# Nanobody replacements against a HopJ type III effector

The target was the HopJ type III effector protein from Sphingobacterium.

Target sequence: MKESELRTLLQAEVFQFSDVLDLVEREYTYIPTAFKNGAIENGKDENQGSARVLFLGYLHGLSKEDTLRLFGEYYVSVLNSPSGTDHQNIRQFIRYGWSAVSFEGDVLLEK

Starting nanobody, numbered sequentially along the chain: QVQLQESGGGLVQPGGSLRLSCAASGTVISGSAMGWYRQAPGKERELVASILGGSTTKYAESVEGRFTISRDNVKNTLYLQMNSLKPEDTAMYYCRDFDSGSWGQGTQVTVSS

Predicted structure:
Amino acid sequence: MKESELRTLLQAEVFQFSDVLDLVEREYTYIPTAFKNGAIENGKDENQGSARVLFLGYLHGLSKEDTLRLFGEYYVSVLNSPSGTDHQNIRQFIRYGWSAVSFEGDVLLEK
Amino acid sequence: QVQLQESGGGLVQPGGSLRLSCAASGTVISGSAMGWYRQAPGKERELVASILGGSTTKYAESVEGRFTISRDNVKNTLYLQMNSLKPEDTAMYYCRDFDSGSWGQGTQVTVSS
């Protein structure tokens, strides 16, 4: 059911980042976890919205593009501002994809 | 174009073992995010095991302790070692390259007494 709910969300034309975080809160136990993404090393108290989205995509084997879509309006913002410096975890993931991502532990555990 | 070719499936008795192989071309699997999925009749395709560039592995709860994902960078090949096989492991098994989104054609694993 969790994978099919995620697929349903990704088939929608528009959803918000908060919709993704709400799904995560309903279906998983979140553990603050350090992670690396591209050139960024994120501590367990840093960028944990990105930790949750990236780990959710990882758990479900989502492509780079489908995982990026889980950032909702923030992904759209990055696409509309290609020269910007905000949302560095999104920008790093666009550039380097899954091969430059690692987690120090399980960010999400199934309830 | 990334192309993935699975092999190593077959018919095996409960408790048996198989090793699946996924030969990759058009990409270098060293450091790549790769995974194995399976689809049983009437079910959704599910992640079985995955490996990230930092050697981080993840397993579905139903296979943890029985299955091992690995890769051979020299042969550019991803493996799934499946031990203590059960009838519920019967499925078509697929290899996936996460970044390209490419799927292999699948290899059938059938566990039956």
């Amino acid at each position: 059911m969790k994978e099919s709910e995620l697929r349903t969300l990704l088939q929608a034309e528009v959803f918000q980042f908060s919709d993704v975080l709400d799904l995560v809160e309903r279906e998983y136990t979140y553990i603050p976890t350090a992670f690396k993404n591209g050139a960024i090393e994120n501590g367990k108290d840093e960028n944990q919205g990105s930790a949750r989205v990236l780990f959710l995509g990882y758990l479900h084997g989502l492509s780079k593009e489908d995982t990026l879509r889980l950032f909702g309006e923030y992904y759209v913002s990055v696409l509309n501002s290609p020269s910007g410096t905000d949302h560095q975890n999104i920008r790093q993931f666009i550039r380097y994809g899954w091969s430059a991502v690692s987690f120090e532990g399980d960010v999400l555990l199934e309830k | 174009q990334v192309q993935l070719q699975e092999s190593g499936g077959g018919l095996v008795q409960p408790g048996g073992s198989l090793r699946l192989s996924c030969a990759a071309s058009g990409t270098v699997i060293s450091g790549s995010a790769m995974g194995w999925y399976r689809q049983a009749p009437g079910k959704e395709r599910e992640l079985v095991a995955s490996i990230l560039g930092g050697s981080t592995t993840k397993y579905a709860e139903s296979v943890e302790g029985r299955f091992t994902i690995s890769r051979d960078n020299v042969k550019n090949t991803l493996y799934l070692q499946m031990n203590s096989l059960k009838p519920e492991d019967t499925a078509m098994y697929y290899c996936r390259d996460f970044d390209s989104g490419s799927w292999g054609q699948g290899t059938q694993v059938t566990v039956s007494s």

Every structure and effect on binding here was a model's prediction, and none was measured.

## Ser32Gly and Asp99Val

In the starting binder, Ser32 in CDR1 grazed target Ser99. Asp99 in CDR3 lay against target Gly97 and Trp98, hydrogen bonding to the backbone of Trp98 and Ser99 and to the Ser99 side chain. The candidate's interface was predicted to be far worse. No reliable bound arrangement emerged, perhaps because valine cannot make those bonds, although glycine may also have loosened CDR1.

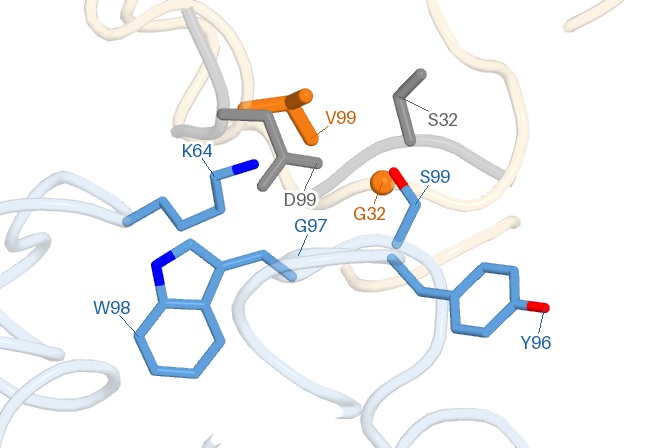
Ser32Gly and Asp99Val overlaid on the earlier pose near target Gly97, Trp98 and Ser99, with old side chains gray, new ones orange and target residues blue. In every panel, a dashed line is a polar contact in that particular model; some don't hold up in repeat predictions, and the text doesn't count them.

## Gly31Asn

Binder Gly31 in CDR1 only brushed target Ser99. The candidate was predicted to associate about as readily as the working design and was not kept. Asn31 made a backbone hydrogen bond with target Ser99, which apparently added little.

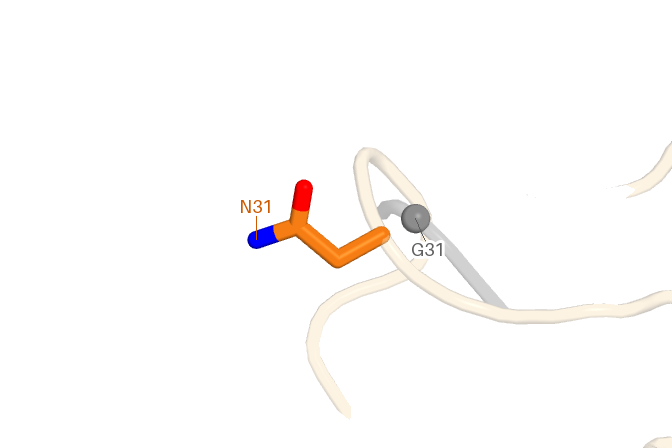
Gly31Asn, with no target residue near enough to draw.

## Asp99Phe

This replacement changed only binder Asp99, which bonded to the target's Gly97–Ser99 loop. With it applied, binding was expected to drop sharply. The model could not place the binder confidently, suggesting that an aromatic ring was no substitute for a small hydrogen bond acceptor.

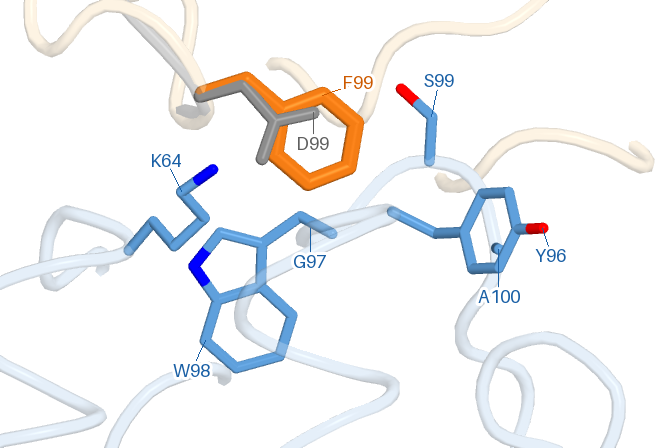
Asp99Phe overlaid on the earlier pose beside target Gly97, Trp98 and Ser99.

## Thr56Val

Binder Thr56 in CDR2 lightly touched target Ser102. Against the working design, this candidate won on predicted binding and took its place. Val56 nestled against target Phe55 and Tyr58, and it and binder Ser50 gained backbone hydrogen bonds with Tyr58. Exchanging a hydroxyl for a methyl probably suited this aromatic patch. Meanwhile, binder Tyr37 lost contact with target Gly61, and binder Asp99 lost its bond to the target Ser99 side chain.

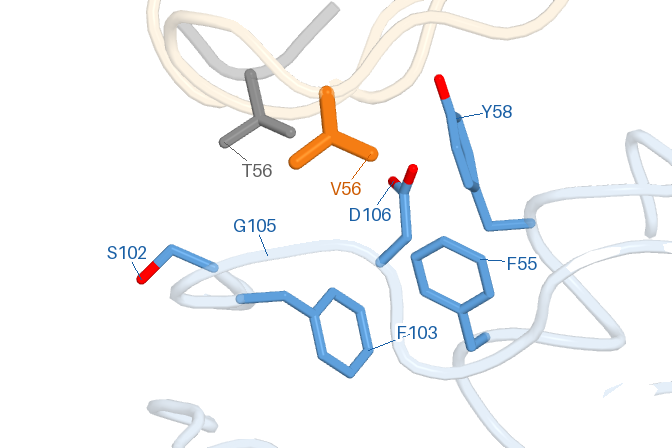
Thr56Val with target Phe55, Tyr58, Ser102 and Phe103.

## Ser50Trp and Asp99Gln

Binder Ser50 in CDR2 touched and hydrogen bonded to target Tyr58, while Asp99 held the target's Gly97–Ser99 loop. The pair seemed to hurt modelled binding badly. No dependable complex was found. Tryptophan's bulk or glutamine's extra length and missing charge could have been responsible.

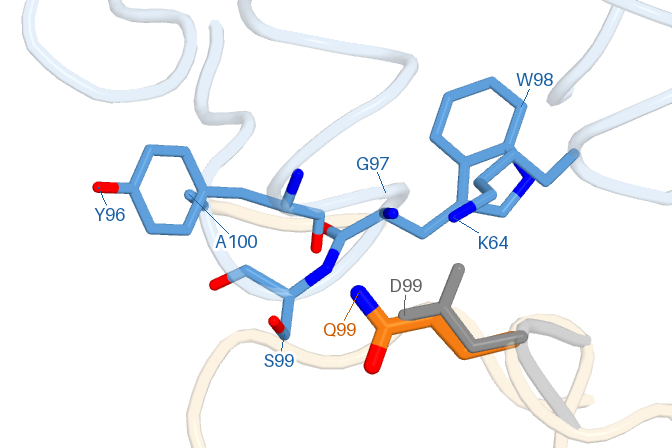
Asp99Gln overlaid on the earlier pose near target Gly97, Trp98 and Ser99.

## Arg96Ser

Binder Arg96 in CDR3 hydrogen bonded to the backbone of target Gly61. The model expected binding to hold about level, and the working design stayed unchanged. Ser96 made no lasting contact, but framework Tyr37 regained its bond to target Gly61, possibly compensating.

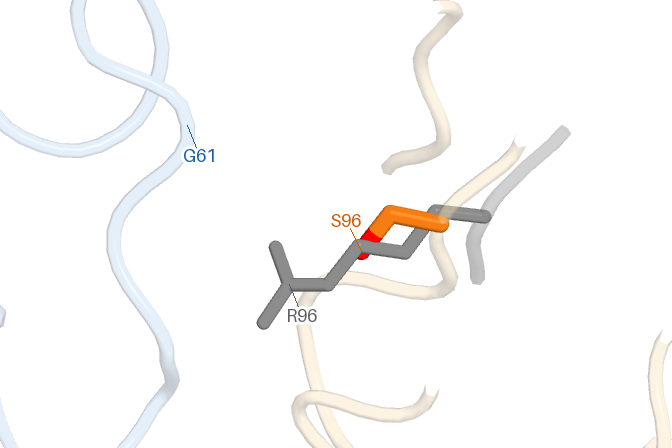
Arg96Ser beside target Gly61.

## Ala33Met

Binder Ala33 in CDR1 rested on target Trp98. The computed interface was far worse than that of the working design. The binder's placement became uncertain, so no new contacts could be read; the flexible methionine may have fitted this spot poorly.

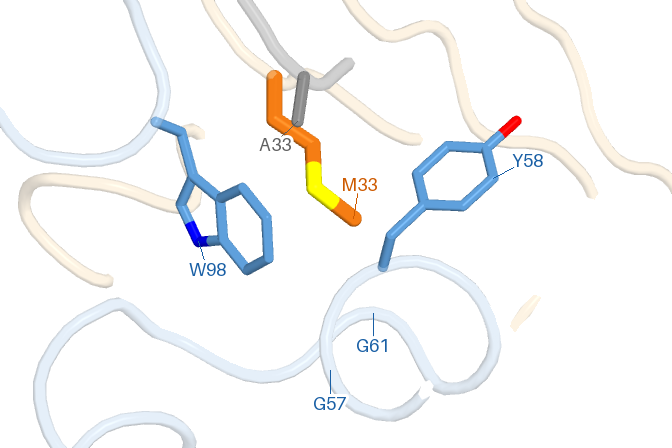
Ala33Met with target Tyr58, Gly61 and Trp98.

## Ser32Phe and Ile51Ala

Binder Ser32 skimmed target Ser99, and Ile51 in CDR2 had a backbone hydrogen bond with target Tyr58. The candidate was predicted to associate much less readily than the working design. Phe32 still only skimmed Ser99, Ala51 had no stable contact, and binder Val56 no longer lay against target Phe55 and Tyr58. Trimming isoleucine may have unsettled CDR2, but neither replacement was tried alone.

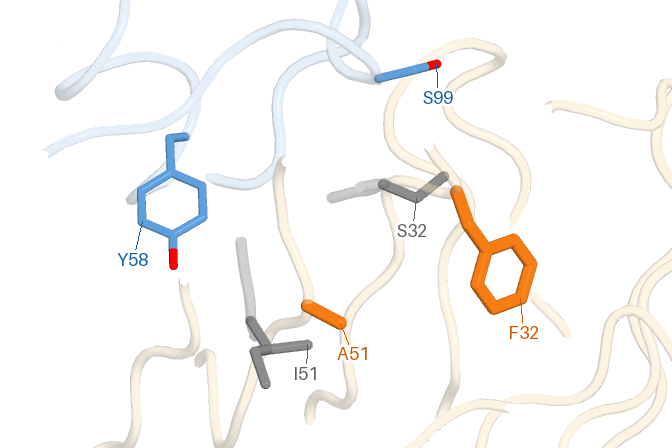
Ser32Phe and Ile51Ala with target Tyr58 and Ser99.

## Asp99His

Binder Asp99 still bonded to the backbone of target Trp98 and Ser99. With histidine there, predicted binding went down steeply. No trustworthy pose remained. Histidine can form hydrogen bonds, so aspartate's shape or charge probably mattered beyond polarity alone.

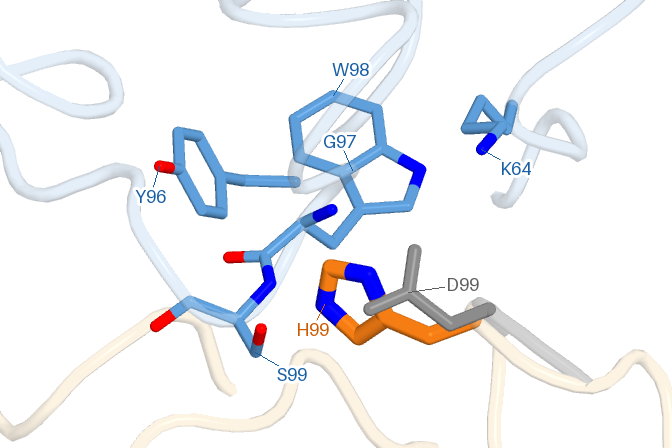
Asp99His overlaid on the earlier pose near target Gly97, Trp98 and Ser99.

## Leu52Phe and Asp99Val

Binder Leu52 in CDR2 sat against target Tyr58 and Phe103, with a backbone hydrogen bond to Tyr58, and Asp99 engaged the target's Gly97–Ser99 loop. Against the working design, the candidate lost heavily on predicted binding. It had no well-defined placement. Losing aspartate could have sufficed, leaving the effect of Phe52 unknown.

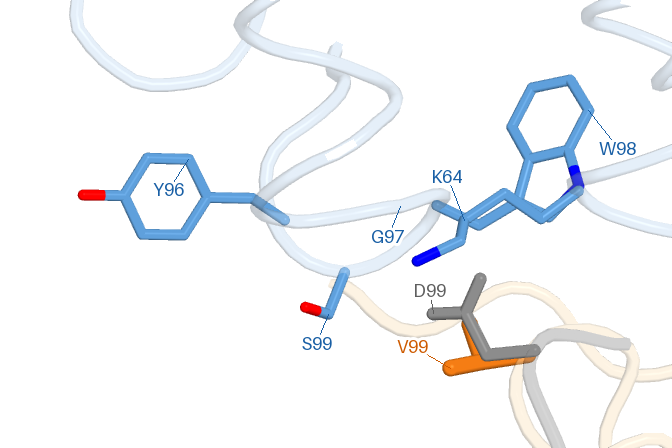
Asp99Val overlaid on the earlier pose beside target Gly97, Trp98 and Ser99.

## Ala33Phe

Binder Ala33 offered target Trp98 just a methyl group. Phenylalanine seemed roughly neutral for modelled binding and was not carried forward. The ring reached target Tyr58, Gly61 and Trp98. Binder Tyr37 and Phe98 gained bonds to the backbones of target Gly61 and Lys64 respectively, while binder Ser50 lost its contacts with Tyr58, so gains and losses may have cancelled. Size alone therefore did not explain the methionine result.

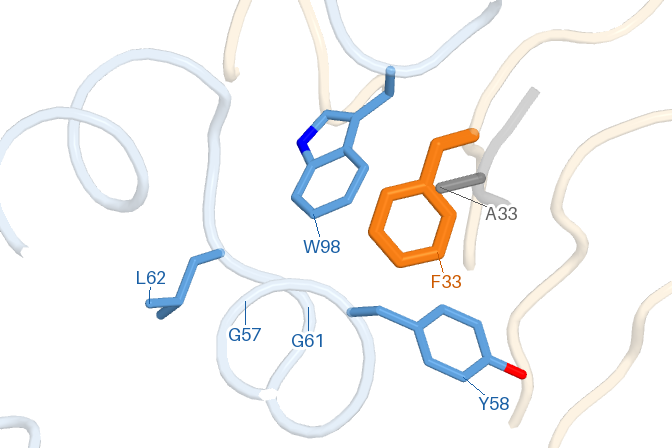
Ala33Phe among target Tyr58, Gly61 and Trp98.

## Ser32Leu and Ser50Ala

Binder Ser32 scarcely met target Ser99, whereas binder Ser50 touched and bonded to target Tyr58. The model expected binding to fall a long way. It settled on no reliable complex. Either added bulk at position 32 or the missing hydroxyl at 50 might have contributed.

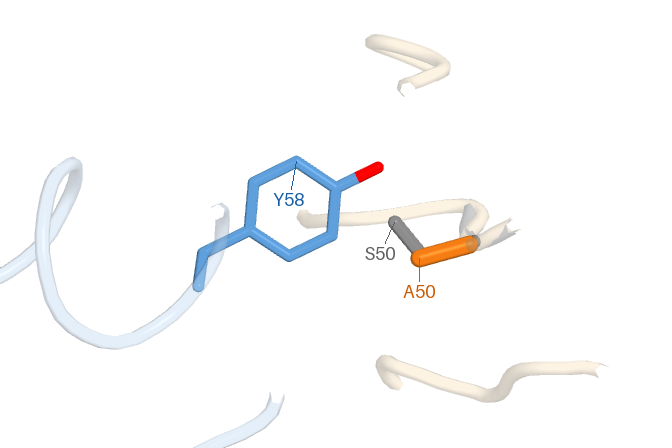
Ser50Ala overlaid on the earlier pose next to target Tyr58.

## Ser50Ile

Here binder Ser50, a hydrogen bonding partner of target Tyr58, was replaced alone. The predicted interface was much poorer than the working design's. The binder could not be positioned with confidence, possibly because a branched, nonpolar side chain crowded the tyrosine.

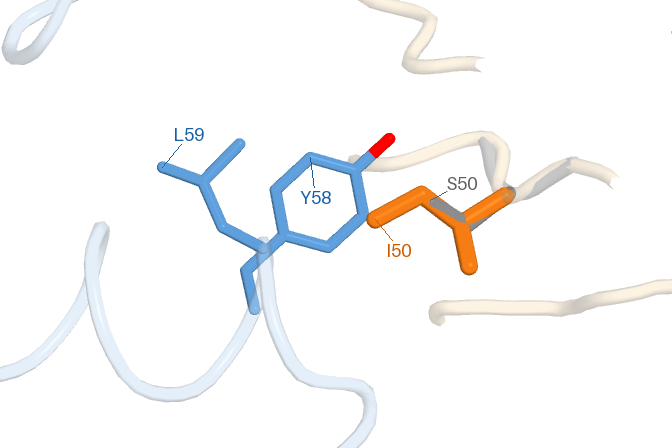
Ser50Ile overlaid on the earlier pose near target Tyr58 and Leu59.

## Val56Pro and Asp99Leu

Binder Val56 contacted target Phe55 and Tyr58, with a backbone bond to the latter, and Asp99 gripped the target's Gly97–Ser99 loop. The candidate was expected to associate far less readily than the working design. Its pose was unresolved. Leucine's side chain cannot hydrogen bond and proline may have distorted CDR2, but their effects could not be separated.

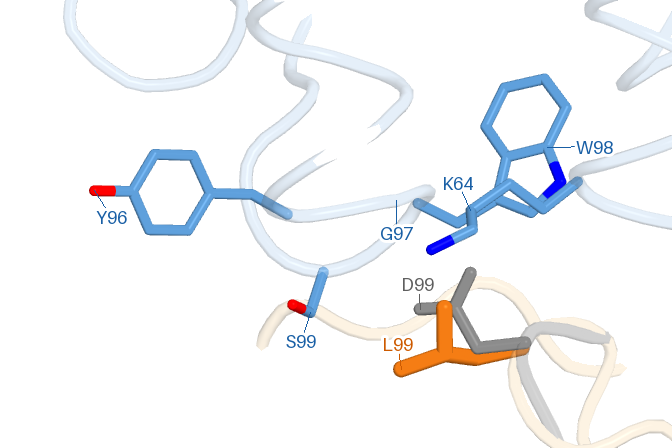
Asp99Leu overlaid on the earlier pose near target Gly97, Trp98 and Ser99.

## Gly31Asn and Gly54Asp

Binder Gly31 brushed target Trp98, Ser99 and Val101, while Gly54 in CDR2 had no persistent target contact. With both replacements applied, predicted binding went up, and the candidate became the working design. Asn31 only grazed target Trp98 and Ser99, and Asp54 found no regular partner, so the contacts did not explain the gain. Gly31Asn alone had been neutral, though in an earlier design, which pointed tentatively to Asp54 or the combination.

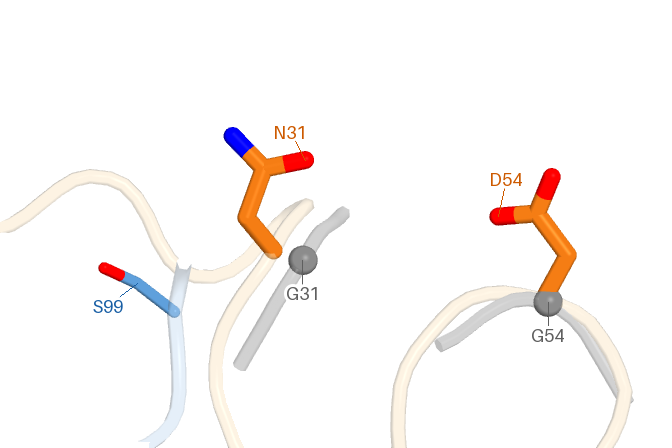
Gly31Asn and Gly54Asp with target Ser99.

## Ser32Lys and Asp99Glu

Binder Ser32 lightly touched target Trp98 and Ser99, whose backbones bonded to binder Asp99. Against the working design, the pair lost by a wide margin on computed binding. Lys32 leaned on target Ser99, while Glu99 kept only the contact with target Gly97. Glutamate preserved the charge but not the hydrogen bonds, suggesting that length mattered, although lysine may have shared the blame.

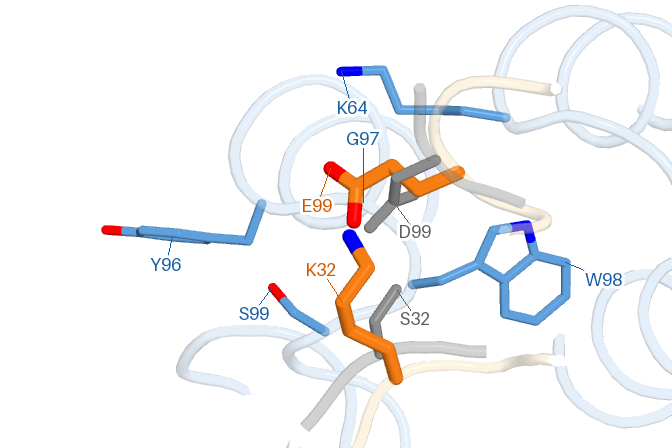
Ser32Lys and Asp99Glu with target Gly97, Trp98 and Ser99.

## Val56Thr and Phe98Trp

Binder Val56 lay against target Phe55 and Tyr58, and Phe98 in CDR3 against target Tyr58 and Gly61. The pair seemed to help modelled binding greatly and was kept.

The binder's new Trp98 contacted target Tyr58, Gly61 and Trp98 and formed a backbone-to-backbone hydrogen bond with target Lys64. In the framework, Tyr37 bonded to target Gly61 again and Glu44 gained a salt bridge with target Arg7. The restored Thr56 only grazed target Tyr58, and binder Ser50 lost its contacts there. The larger indole ring plausibly outweighed these losses, but it was never tried alone.

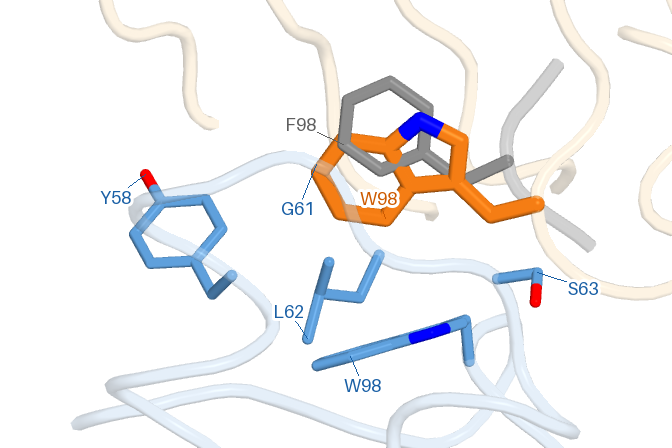
Phe98Trp among target Tyr58, Gly61 and Trp98.

## The final design and what the target favors

The last candidate was the best overall, with a confidently modelled interface and far better predicted binding than the start. It carried Gly31Asn, Gly54Asp and Phe98Trp, position 56 having returned to threonine.

Final sequence: QVQLQESGGGLVQPGGSLRLSCAASGTVISNSAMGWYRQAPGKERELVASILGDSTTKYAESVEGRFTISRDNVKNTLYLQMNSLKPEDTAMYYCRDWDSGSWGQGTQVTVSS

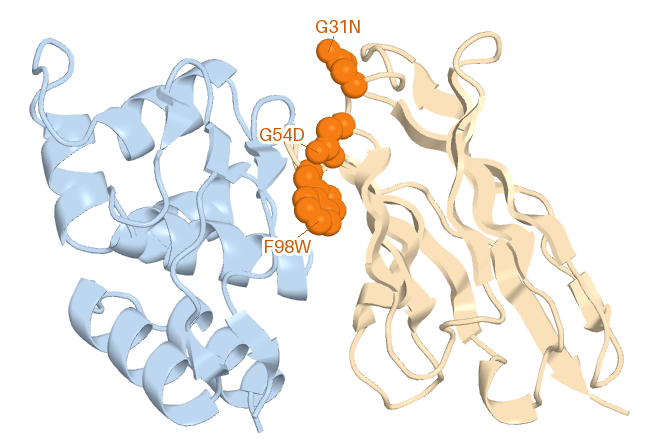
The final complex, with the target pale blue, the binder pale orange and side chains that differ from the start as orange spheres.

The predictions most consistently favored aspartate at binder position 99, whose short carboxylate bonded to the target's Gly97–Ser99 loop. They also favored nonpolar cover for target Tyr58, Trp98 and Phe103, supplied by binder Trp98, Leu52 and Ala33. Around this core, binder Tyr37 and Leu47 met target Gly61, Lys58 lay along target Tyr58 and Leu59, and Glu44 paired with target Arg7, though these four were never varied. Valine at binder position 56 helped alone but was absent from the best design, and position 96 tolerated serine.

The predictions argued against replacing binder Asp99, even with glutamate, although only phenylalanine and histidine were tried there singly. They also disfavored methionine at 33 and isoleucine at 50, where serine remained the safest choice. Replacements at 32, 51 and 52, and proline at 56, appeared only in pairs that fared badly, so their individual costs remained unknown.